Biochemist: The target is an ATP synthase epsilon chain from an Alphaproteobacteria bacterium: MAQTFHLELVSPAARMFAEQVERVSIPGADGDFSVLAGHCPLVSMIRPGVLDLMLNASKSQRYFIAGGYANVTGDQCSILAEFLCPLEDLQRDAIAEKLQLAKEELAQADDGARQAKAHDVLVLEAKLHAAQL

The starting design is a 77-residue minibinder: GEAERRHYRYILDMLTPYIENAKRGIEEQKRRVADARRKRRSRAEQKRVEEQLRKMKALLIKLKRAYAHYVRKLAAA

The two are predicted to dock like this:
């Protein structure tokens, strides 16, 4: 039996996950990292991407996350996200359509809106990539 | 609604240790910057530890803004 730690995933609407896991793989802003039991303390920003949860050797779950922060202690990890969705719930065609519209809006953005519109495109590109996995 | 307010309070309670741990990390990183300068570590190493300190301070600012955001959500719920 591998050691486990408590993982919780929280969105603005609900607590989406709160169970023991063996590992979570996180797309950290400074590079991908994995958390296992006994990981050193860490607070990190999470870039848009895929969380990969290993509940045990035979069972895993994947989520798309955007706008996230992770707080890791020795025996637990909590993740707060602006957007959190099971990977299987992503709708590829709808995301692709939204991405095309977001790219058009970025192309027409004035100086005040450009950075925010570029971020929207980045999030949708990551979301589309995740939807194809 | 009452369920929404409970959830926003939960998020604020989550963010409290995020902010405290980020502050503690910043203080530890300040010591690493000072140590790298005192021990005359390479210029590249000094820049790496200094850049990490700047990133940690930026993260703290974002966490405080997230906290303020959920205070407003709680008040409006």
């Amino acid at each position: 039996m591998a050691q486990t730690f408590h993982l919780e995933l929280v969105s603005p609407a609900a607590r989406m996950f709160a169970e023991q896991v063996e590992r979570v793989s996180i797309p950290g802003a400074d590079g991908d990292f994995s958390v296992l039991a006994g990981h050193c303390p860490l607070v990190s920003m999470i870039r848009p991407g895929v969380l990969d949860l290993m509940l045990n050797a035979s069972k895993s779950q994947r989520y798309f996350i955007a706008g996230g922060y992770a707080n890791v202690t020795g025996d637990q990890c909590s993740i707060l996200a602006e957007f959190l969705c099971p990977l299987e719930d992503l709708q590829r065609d709808a995301i692709a359509e939204k991405l095309q519209l977001a790219k058009e809006e970025l192309a027409q953005a004035d100086d005040g809106a450009r950075q925010a519109k570029a971020h929207d495109v980045l999030v949708l590109e990551a979301k589309l990539h995740a939807a194809q996995l | 609604g009452e369920a929404e307010r409970r959830h926003y309070r939960y998020i604020l309670d989550m963010l409290t240790p995020y902010i405290e741990n980020a502050k503690r990390g910043i203080e530890e990183q300040k010591r690493r910057v000072a140590d790298a300068r005192r021990k005359r570590r390479s210029r590249a190493e000094q820049k790496r530890v200094e850049e990490q300190l700047r990133k940690m301070k930026a993260l703290l600012i974002k966490l405080k803004r997230a906290y303020a955001h959920y205070v407003r959500k709680l008040a409006a719920a």

How does it sit?

Structural biologist: Every structure and binding effect here is inferred by computation, not observed. Two helices lie against a site made mostly of strands. Helix 1 runs from the target's Pro12 loop across Val10 and Leu80 to Asn71. Helix 2 covers the target's Val43, Met45 and Tyr69 and reaches Asp30. The best design so far is the parent of each variant.

Biochemist: What happens with the binder's Tyr10 to His and Lys55 to Glu?

Structural biologist: Predicted affinity falls sharply. On helix 1, histidine keeps tyrosine's hydrogen bond to target Glu8 but loses its contact with Arg15. On helix 2, a salt bridge to target Asp30 gives way to neighbouring negative charges, which probably repel.

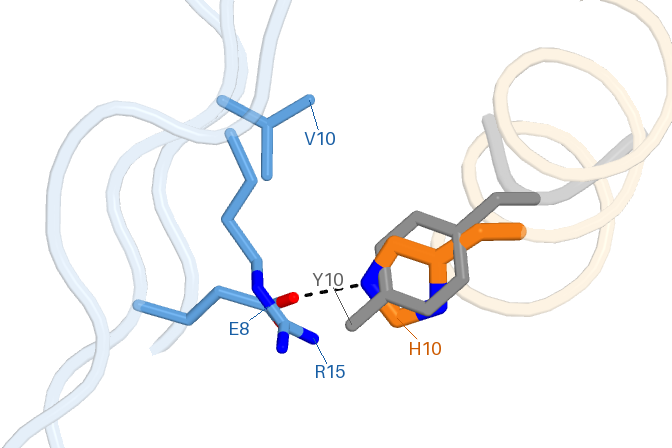
Tyr10 to His near target Glu8, Val10 and Arg15, with the old side chain gray, the new orange and the target blue. Dashes in these pictures mark polar contacts in a single prediction; the discussion ignores those that don't recur across predictions.

Biochemist: And His7 to Asn with Leu63 to Trp?

Structural biologist: Predicted affinity falls steeply, and no reliable pose emerges. In the parent, His7 on helix 1 hydrogen-bonds to the backbone of target Ser11, Pro12 and Ala14, while Leu63 on helix 2 touches Tyr69. Asparagine may be too short, or tryptophan too bulky.

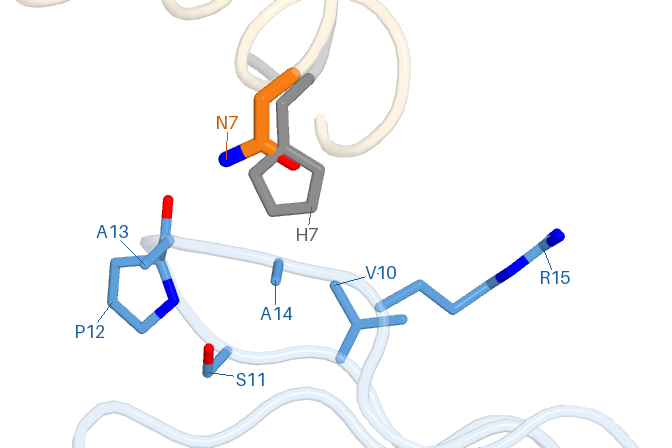
His7 to Asn by target Ser11, Pro12 and Ala14, overlaid on the parent's pose.

Biochemist: Tyr8 to Phe and Leu15 to Ala, both on helix 1?

Structural biologist: Again predicted affinity falls a long way, with placement uncertain. Tyr8 only grazes target Pro12, whereas Leu15 rests on Leu80, so alanine may leave a hydrophobic gap.

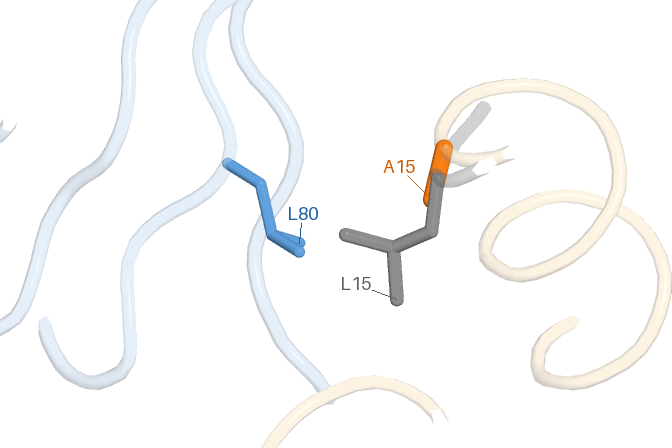
Leu15 to Ala beside target Leu80, overlaid on the parent's pose.

Biochemist: What about Tyr8 to Met with Ile11 to Tyr?

Structural biologist: There is a large fall in predicted affinity. Methionine still just brushes target Pro12. Tyr11 keeps isoleucine's contacts with target Val10 and Leu80 and adds Ser11 and Pro12, while binder Tyr10 shifts its packing from Glu8 to Val10. The contacts don't clearly explain the loss.

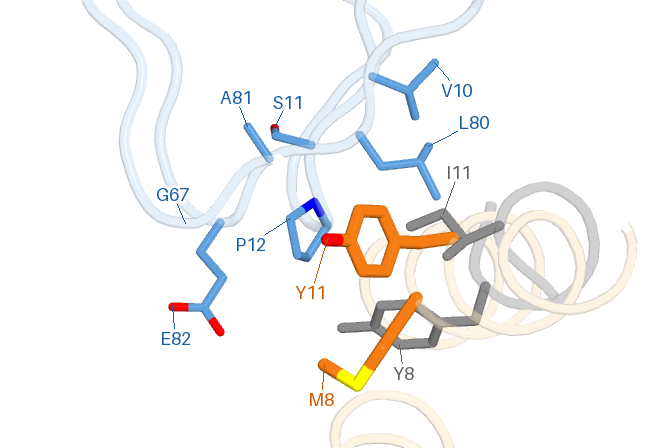
Ile11 to Tyr and Tyr8 to Met near target Val10, Pro12 and Leu80.

Biochemist: Lys55 to Arg and Leu59 to Gln, on helix 2?

Structural biologist: Predicted affinity falls heavily, and the pose is unresolved. Arginine retains the charge that pairs with target Asp30. Glutamine, though, brings a polar amide where leucine covers target Val43, Met45 and Tyr69, plausibly a poor match.

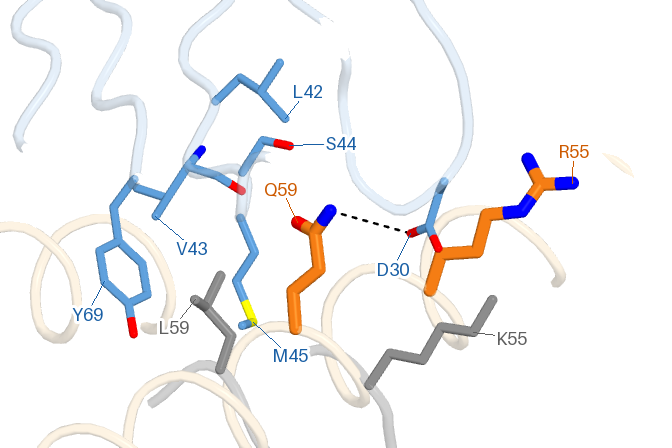
Leu59 to Gln and Lys55 to Arg near target Asp30, Val43, Met45 and Tyr69.

Biochemist: How do Met14 to His and Leu63 to Ala fare?

Structural biologist: Predicted affinity falls far, without a trustworthy pose. Met14 on helix 1 lies against target Val10 and Leu80, which may suit it better than a polar ring. Alanine could also uncover target Tyr69.

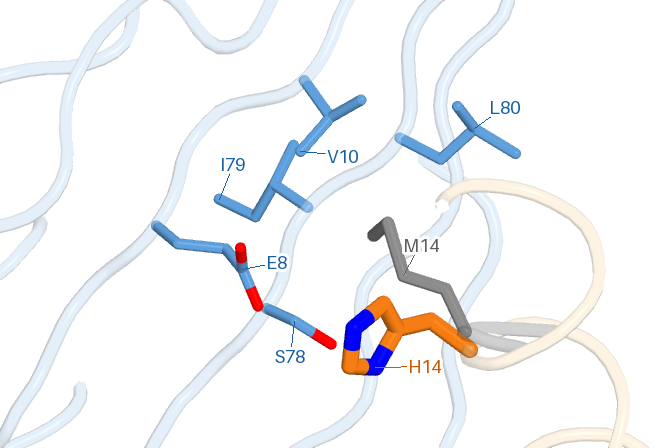
Met14 to His near target Val10 and Leu80, overlaid on the parent's pose.

Biochemist: Leu15 to Arg with Tyr18 to Leu?

Structural biologist: The fall in predicted affinity is large, and the placement doubtful. Tyr18 on helix 1 nestles against target Tyr69, Ala70, Asn71 and Ser78, hydrogen-bonding to Ser78 and Ile79. Leucine lacks both ring and hydroxyl, and arginine would put charge beside target Leu80.

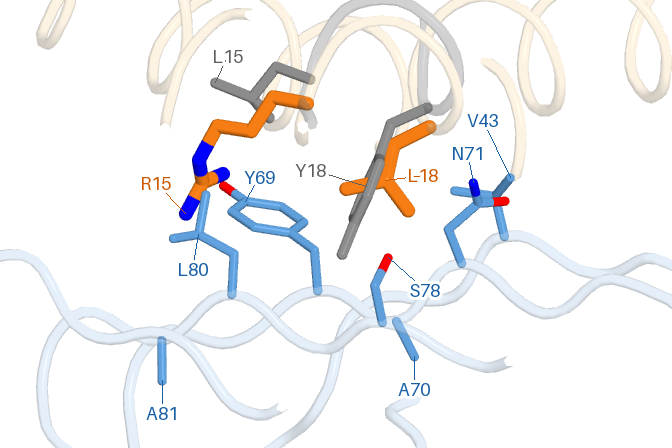
Tyr18 to Leu and Leu15 to Arg near target Tyr69, Asn71 and Leu80, overlaid on the parent's pose.

Biochemist: Leu59 to Lys and Leu63 to Phe?

Structural biologist: Predicted affinity falls sharply, leaving no dependable pose. Both leucines touch target Tyr69. Lysine's charge may be costly on that largely nonpolar patch, though phenylalanine's bulk could contribute.

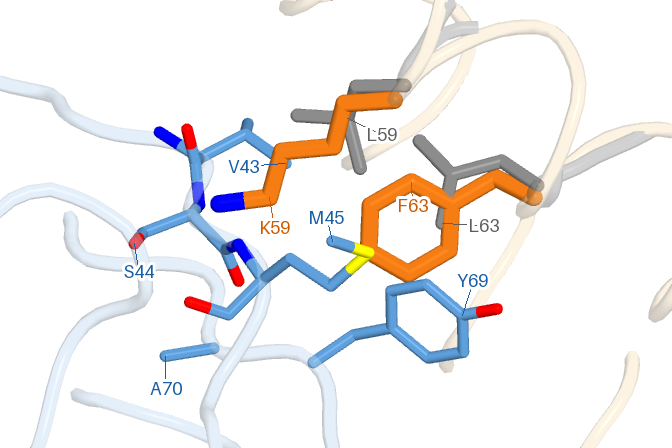
Leu59 to Lys and Leu63 to Phe near target Val43, Met45 and Tyr69, overlaid on the parent's pose.

Biochemist: Tyr10 to His again, now with Tyr18 to Ser?

Structural biologist: Predicted affinity falls, though less than with the earlier His10 variant. Histidine again loses target Arg15. Serine touches only target Asn71, giving up tyrosine's hydrogen bonds and broad packing, which likely matters.

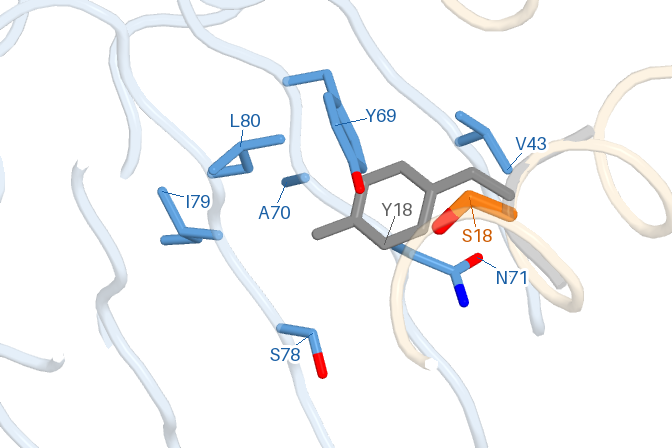
Tyr18 to Ser near target Tyr69, Asn71 and Ser78.

Biochemist: Ala22 to Asn on helix 1, with Tyr70 to Phe on helix 2?

Structural biologist: Predicted affinity falls steeply, and the pose is uncertain. Ala22 only skims target Val43, as Tyr70 does Pro12 and Leu80. Such light contacts don't account for it.

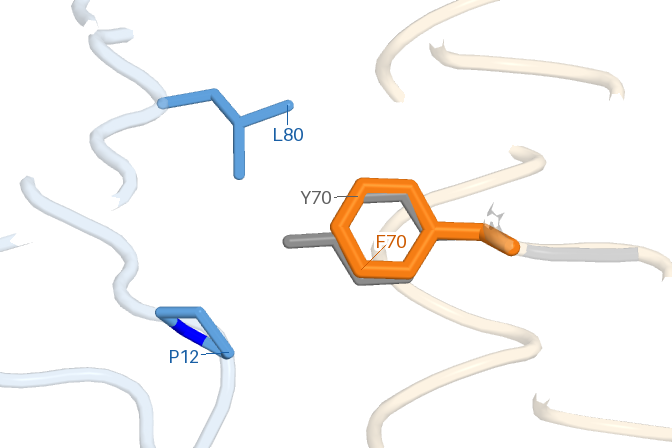
Tyr70 to Phe near target Pro12 and Leu80, overlaid on the parent's pose.

Biochemist: Leu15 to Ile and Lys62 to Asn?

Structural biologist: Predicted affinity takes a large fall, with no convincing placement. Lys62 on helix 2 lies along target Met45 and Tyr69, which shorter asparagine may not reach. Isoleucine's branching might also alter the fit against target Leu80.

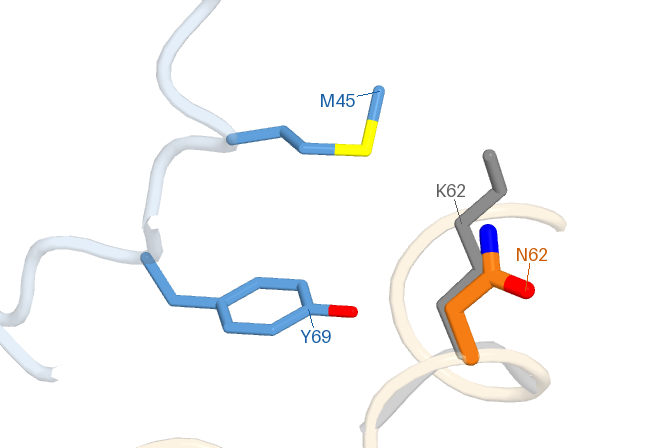
Lys62 to Asn beside target Met45 and Tyr69, overlaid on the parent's pose.

Biochemist: Tyr10 to Arg with Ile11 to Val?

Structural biologist: Predicted affinity falls greatly, and the pose is unreliable. Arginine could pair with target Glu8 but might repel Arg15, and valine offers less surface to Val10 and Leu80.

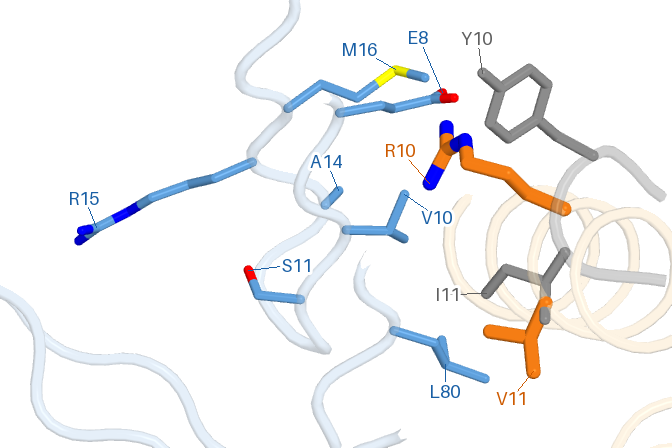
Tyr10 to Arg and Ile11 to Val near target Glu8, Val10, Arg15 and Leu80.

Biochemist: Tyr18 to Leu with Lys62 to Tyr?

Structural biologist: This brings a steep fall in predicted affinity. Tyr62 keeps lysine's partners, target Met45 and Tyr69. Leu18 touches just Val43 and Asn71, and binder Asn21 loses its hydrogen bond to Asn71, so the loss may centre there.

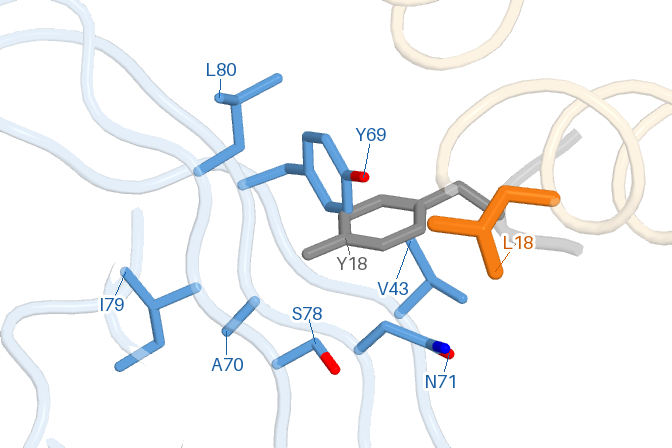
Tyr18 to Leu near target Val43, Asn71 and Ser78.

Biochemist: Tyr8 to Phe with Leu59 to Val?

Structural biologist: Predicted affinity falls markedly. Phe8 still grazes target Pro12. Valine holds target Met45 but loses Val43 and Tyr69, suggesting it is too short. Binder Tyr18 also loses a hydrogen bond to Ser78.

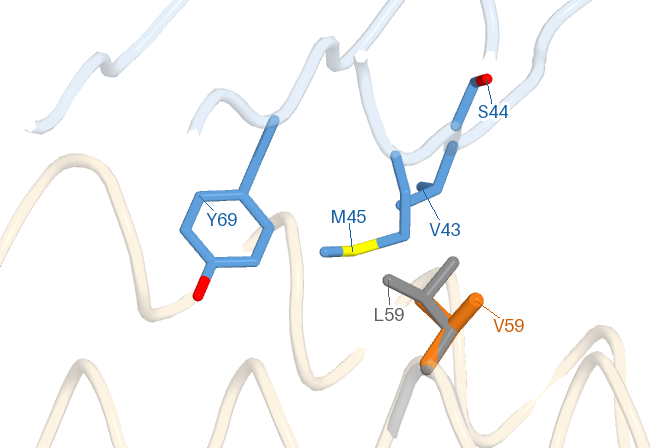
Leu59 to Val near target Val43, Met45 and Tyr69.

Biochemist: Leu59 to Phe with Tyr70 to Asn?

Structural biologist: Predicted affinity falls heavily, with the placement unsettled. A rigid ring may not fit leucine's place on target Val43, Met45 and Tyr69. Asparagine might instead disturb the binder's own packing.

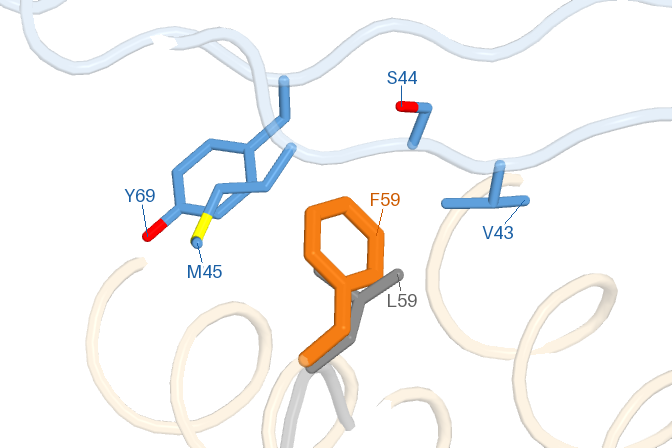
Leu59 to Phe near target Val43, Met45 and Tyr69, overlaid on the parent's pose.

Biochemist: Gly25 to Leu on helix 1, with Ala66 to Leu on helix 2?

Structural biologist: Predicted affinity rises, and this becomes the parent. Neither small residue has a lasting target contact. Leu25 now reaches target Pro41 and Leu42, and Leu66 meets Tyr69 and Leu80. Burying more nonpolar surface probably helps, though the mutations' shares can't be separated.

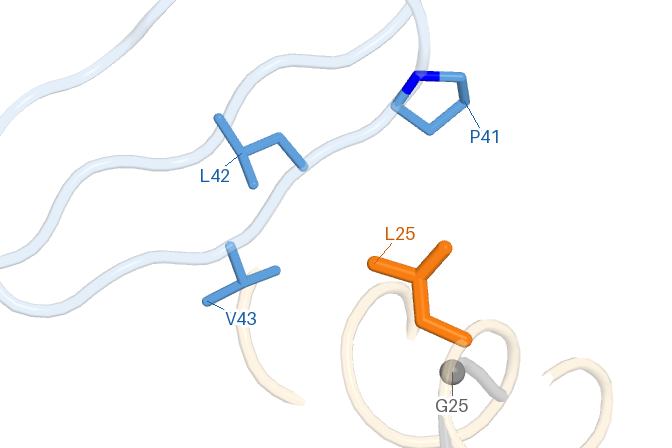
Gly25 to Leu near target Pro41, Leu42 and Val43.

Biochemist: Pro17 to Gly with Tyr18 to Phe?

Structural biologist: Predicted affinity rises again, so both mutations carry forward. Position 17, on helix 1, only brushes target Asn71 either way. Phe18 gives up tyrosine's hydrogen bonds but keeps its packing and adds target Leu80, which binder Met14 leaves. The ring may matter more than the hydroxyl, or removing proline may relax the helix.

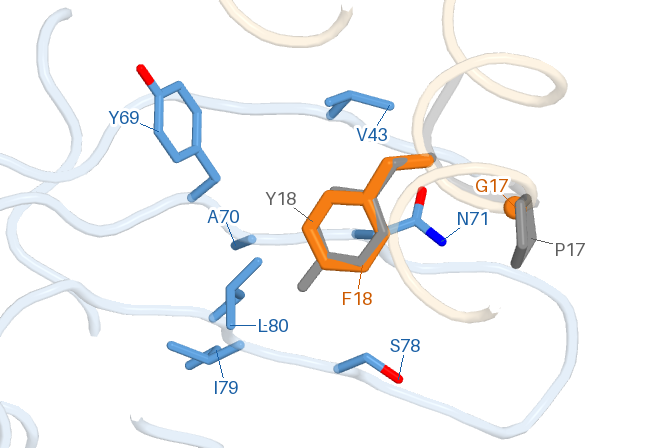
Tyr18 to Phe and Pro17 to Gly near target Tyr69, Asn71, Ser78 and Leu80.

Biochemist: Ile11 to Phe with Phe18 to Leu?

Structural biologist: Predicted affinity falls. Leu18 gains target Val43 but loses Ala70, Ser78 and Leu80. Phe11 spreads onto target Ser11 and Pro12, while binder His7 trades its backbone hydrogen bonds for one to Ala13, perhaps displaced by the ring.

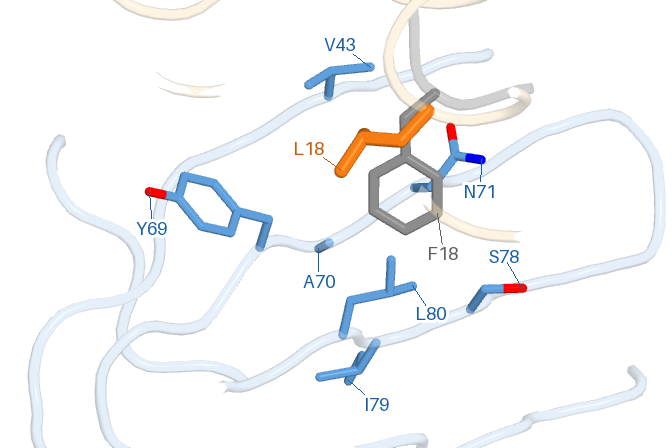
Phe18 to Leu near target Val43, Ala70, Ser78 and Leu80.

Biochemist: Lys55 to Leu with Leu63 to Arg?

Structural biologist: Predicted affinity falls sharply. Leucine cannot form the salt bridge to target Asp30. Arg63 touches target Val43 as well as Tyr69, but binder Lys62 comes away from Met45 and Tyr69. Either change could be costly.

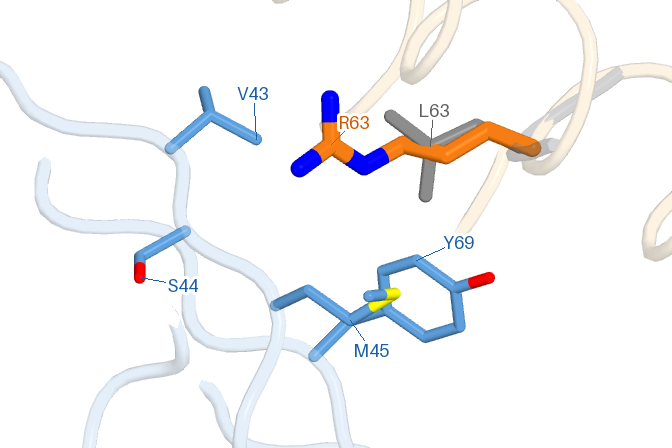
Leu63 to Arg near target Val43, Met45 and Tyr69.

Biochemist: Which design is best overall?

Structural biologist: The one combining Gly25 to Leu, Ala66 to Leu, Pro17 to Gly and Tyr18 to Phe. Its predicted affinity is far above the start's, and its interface is modelled with confidence. Its sequence is: GEAERRHYRYILDMLTGFIENAKRLIEEQKRRVADARRKRRSRAEQKRVEEQLRKMKALLIKLKRLYAHYVRKLAAA

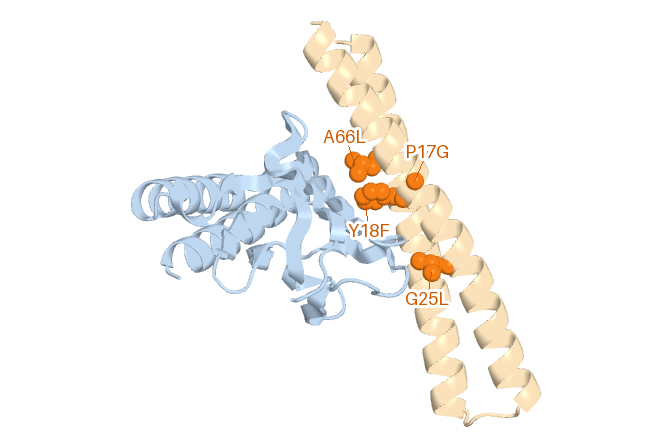
The final complex, target pale blue and binder pale orange, with changed side chains as orange spheres.

Biochemist: So what does this target want?

Structural biologist: Mutations come in pairs, so single positions are inferences. The predictions favor an aromatic ring at binder position 18, best seen with phenylalanine, against target Tyr69, Asn71 and Leu80. They favor aliphatic packing around it: Ile11, Met14 and Leu15 over the target's Val10 and Leu80 patch, Leu25 on Pro41 and Leu42, and Leu59, Leu63, Leu66 and the stem of Lys62 around Tyr69.

The polar anchors are binder His7 on the target's Pro12 loop, Tyr10 at Glu8 and Arg15, Asn21 at Asn71, and Lys55 at Asp30. The predictions argue against losing the positive charge at 55, shrinking the side chain at 18, placing rings at 11, or swapping the leucines at 15, 59 and 63 for smaller, charged or bulkier residues.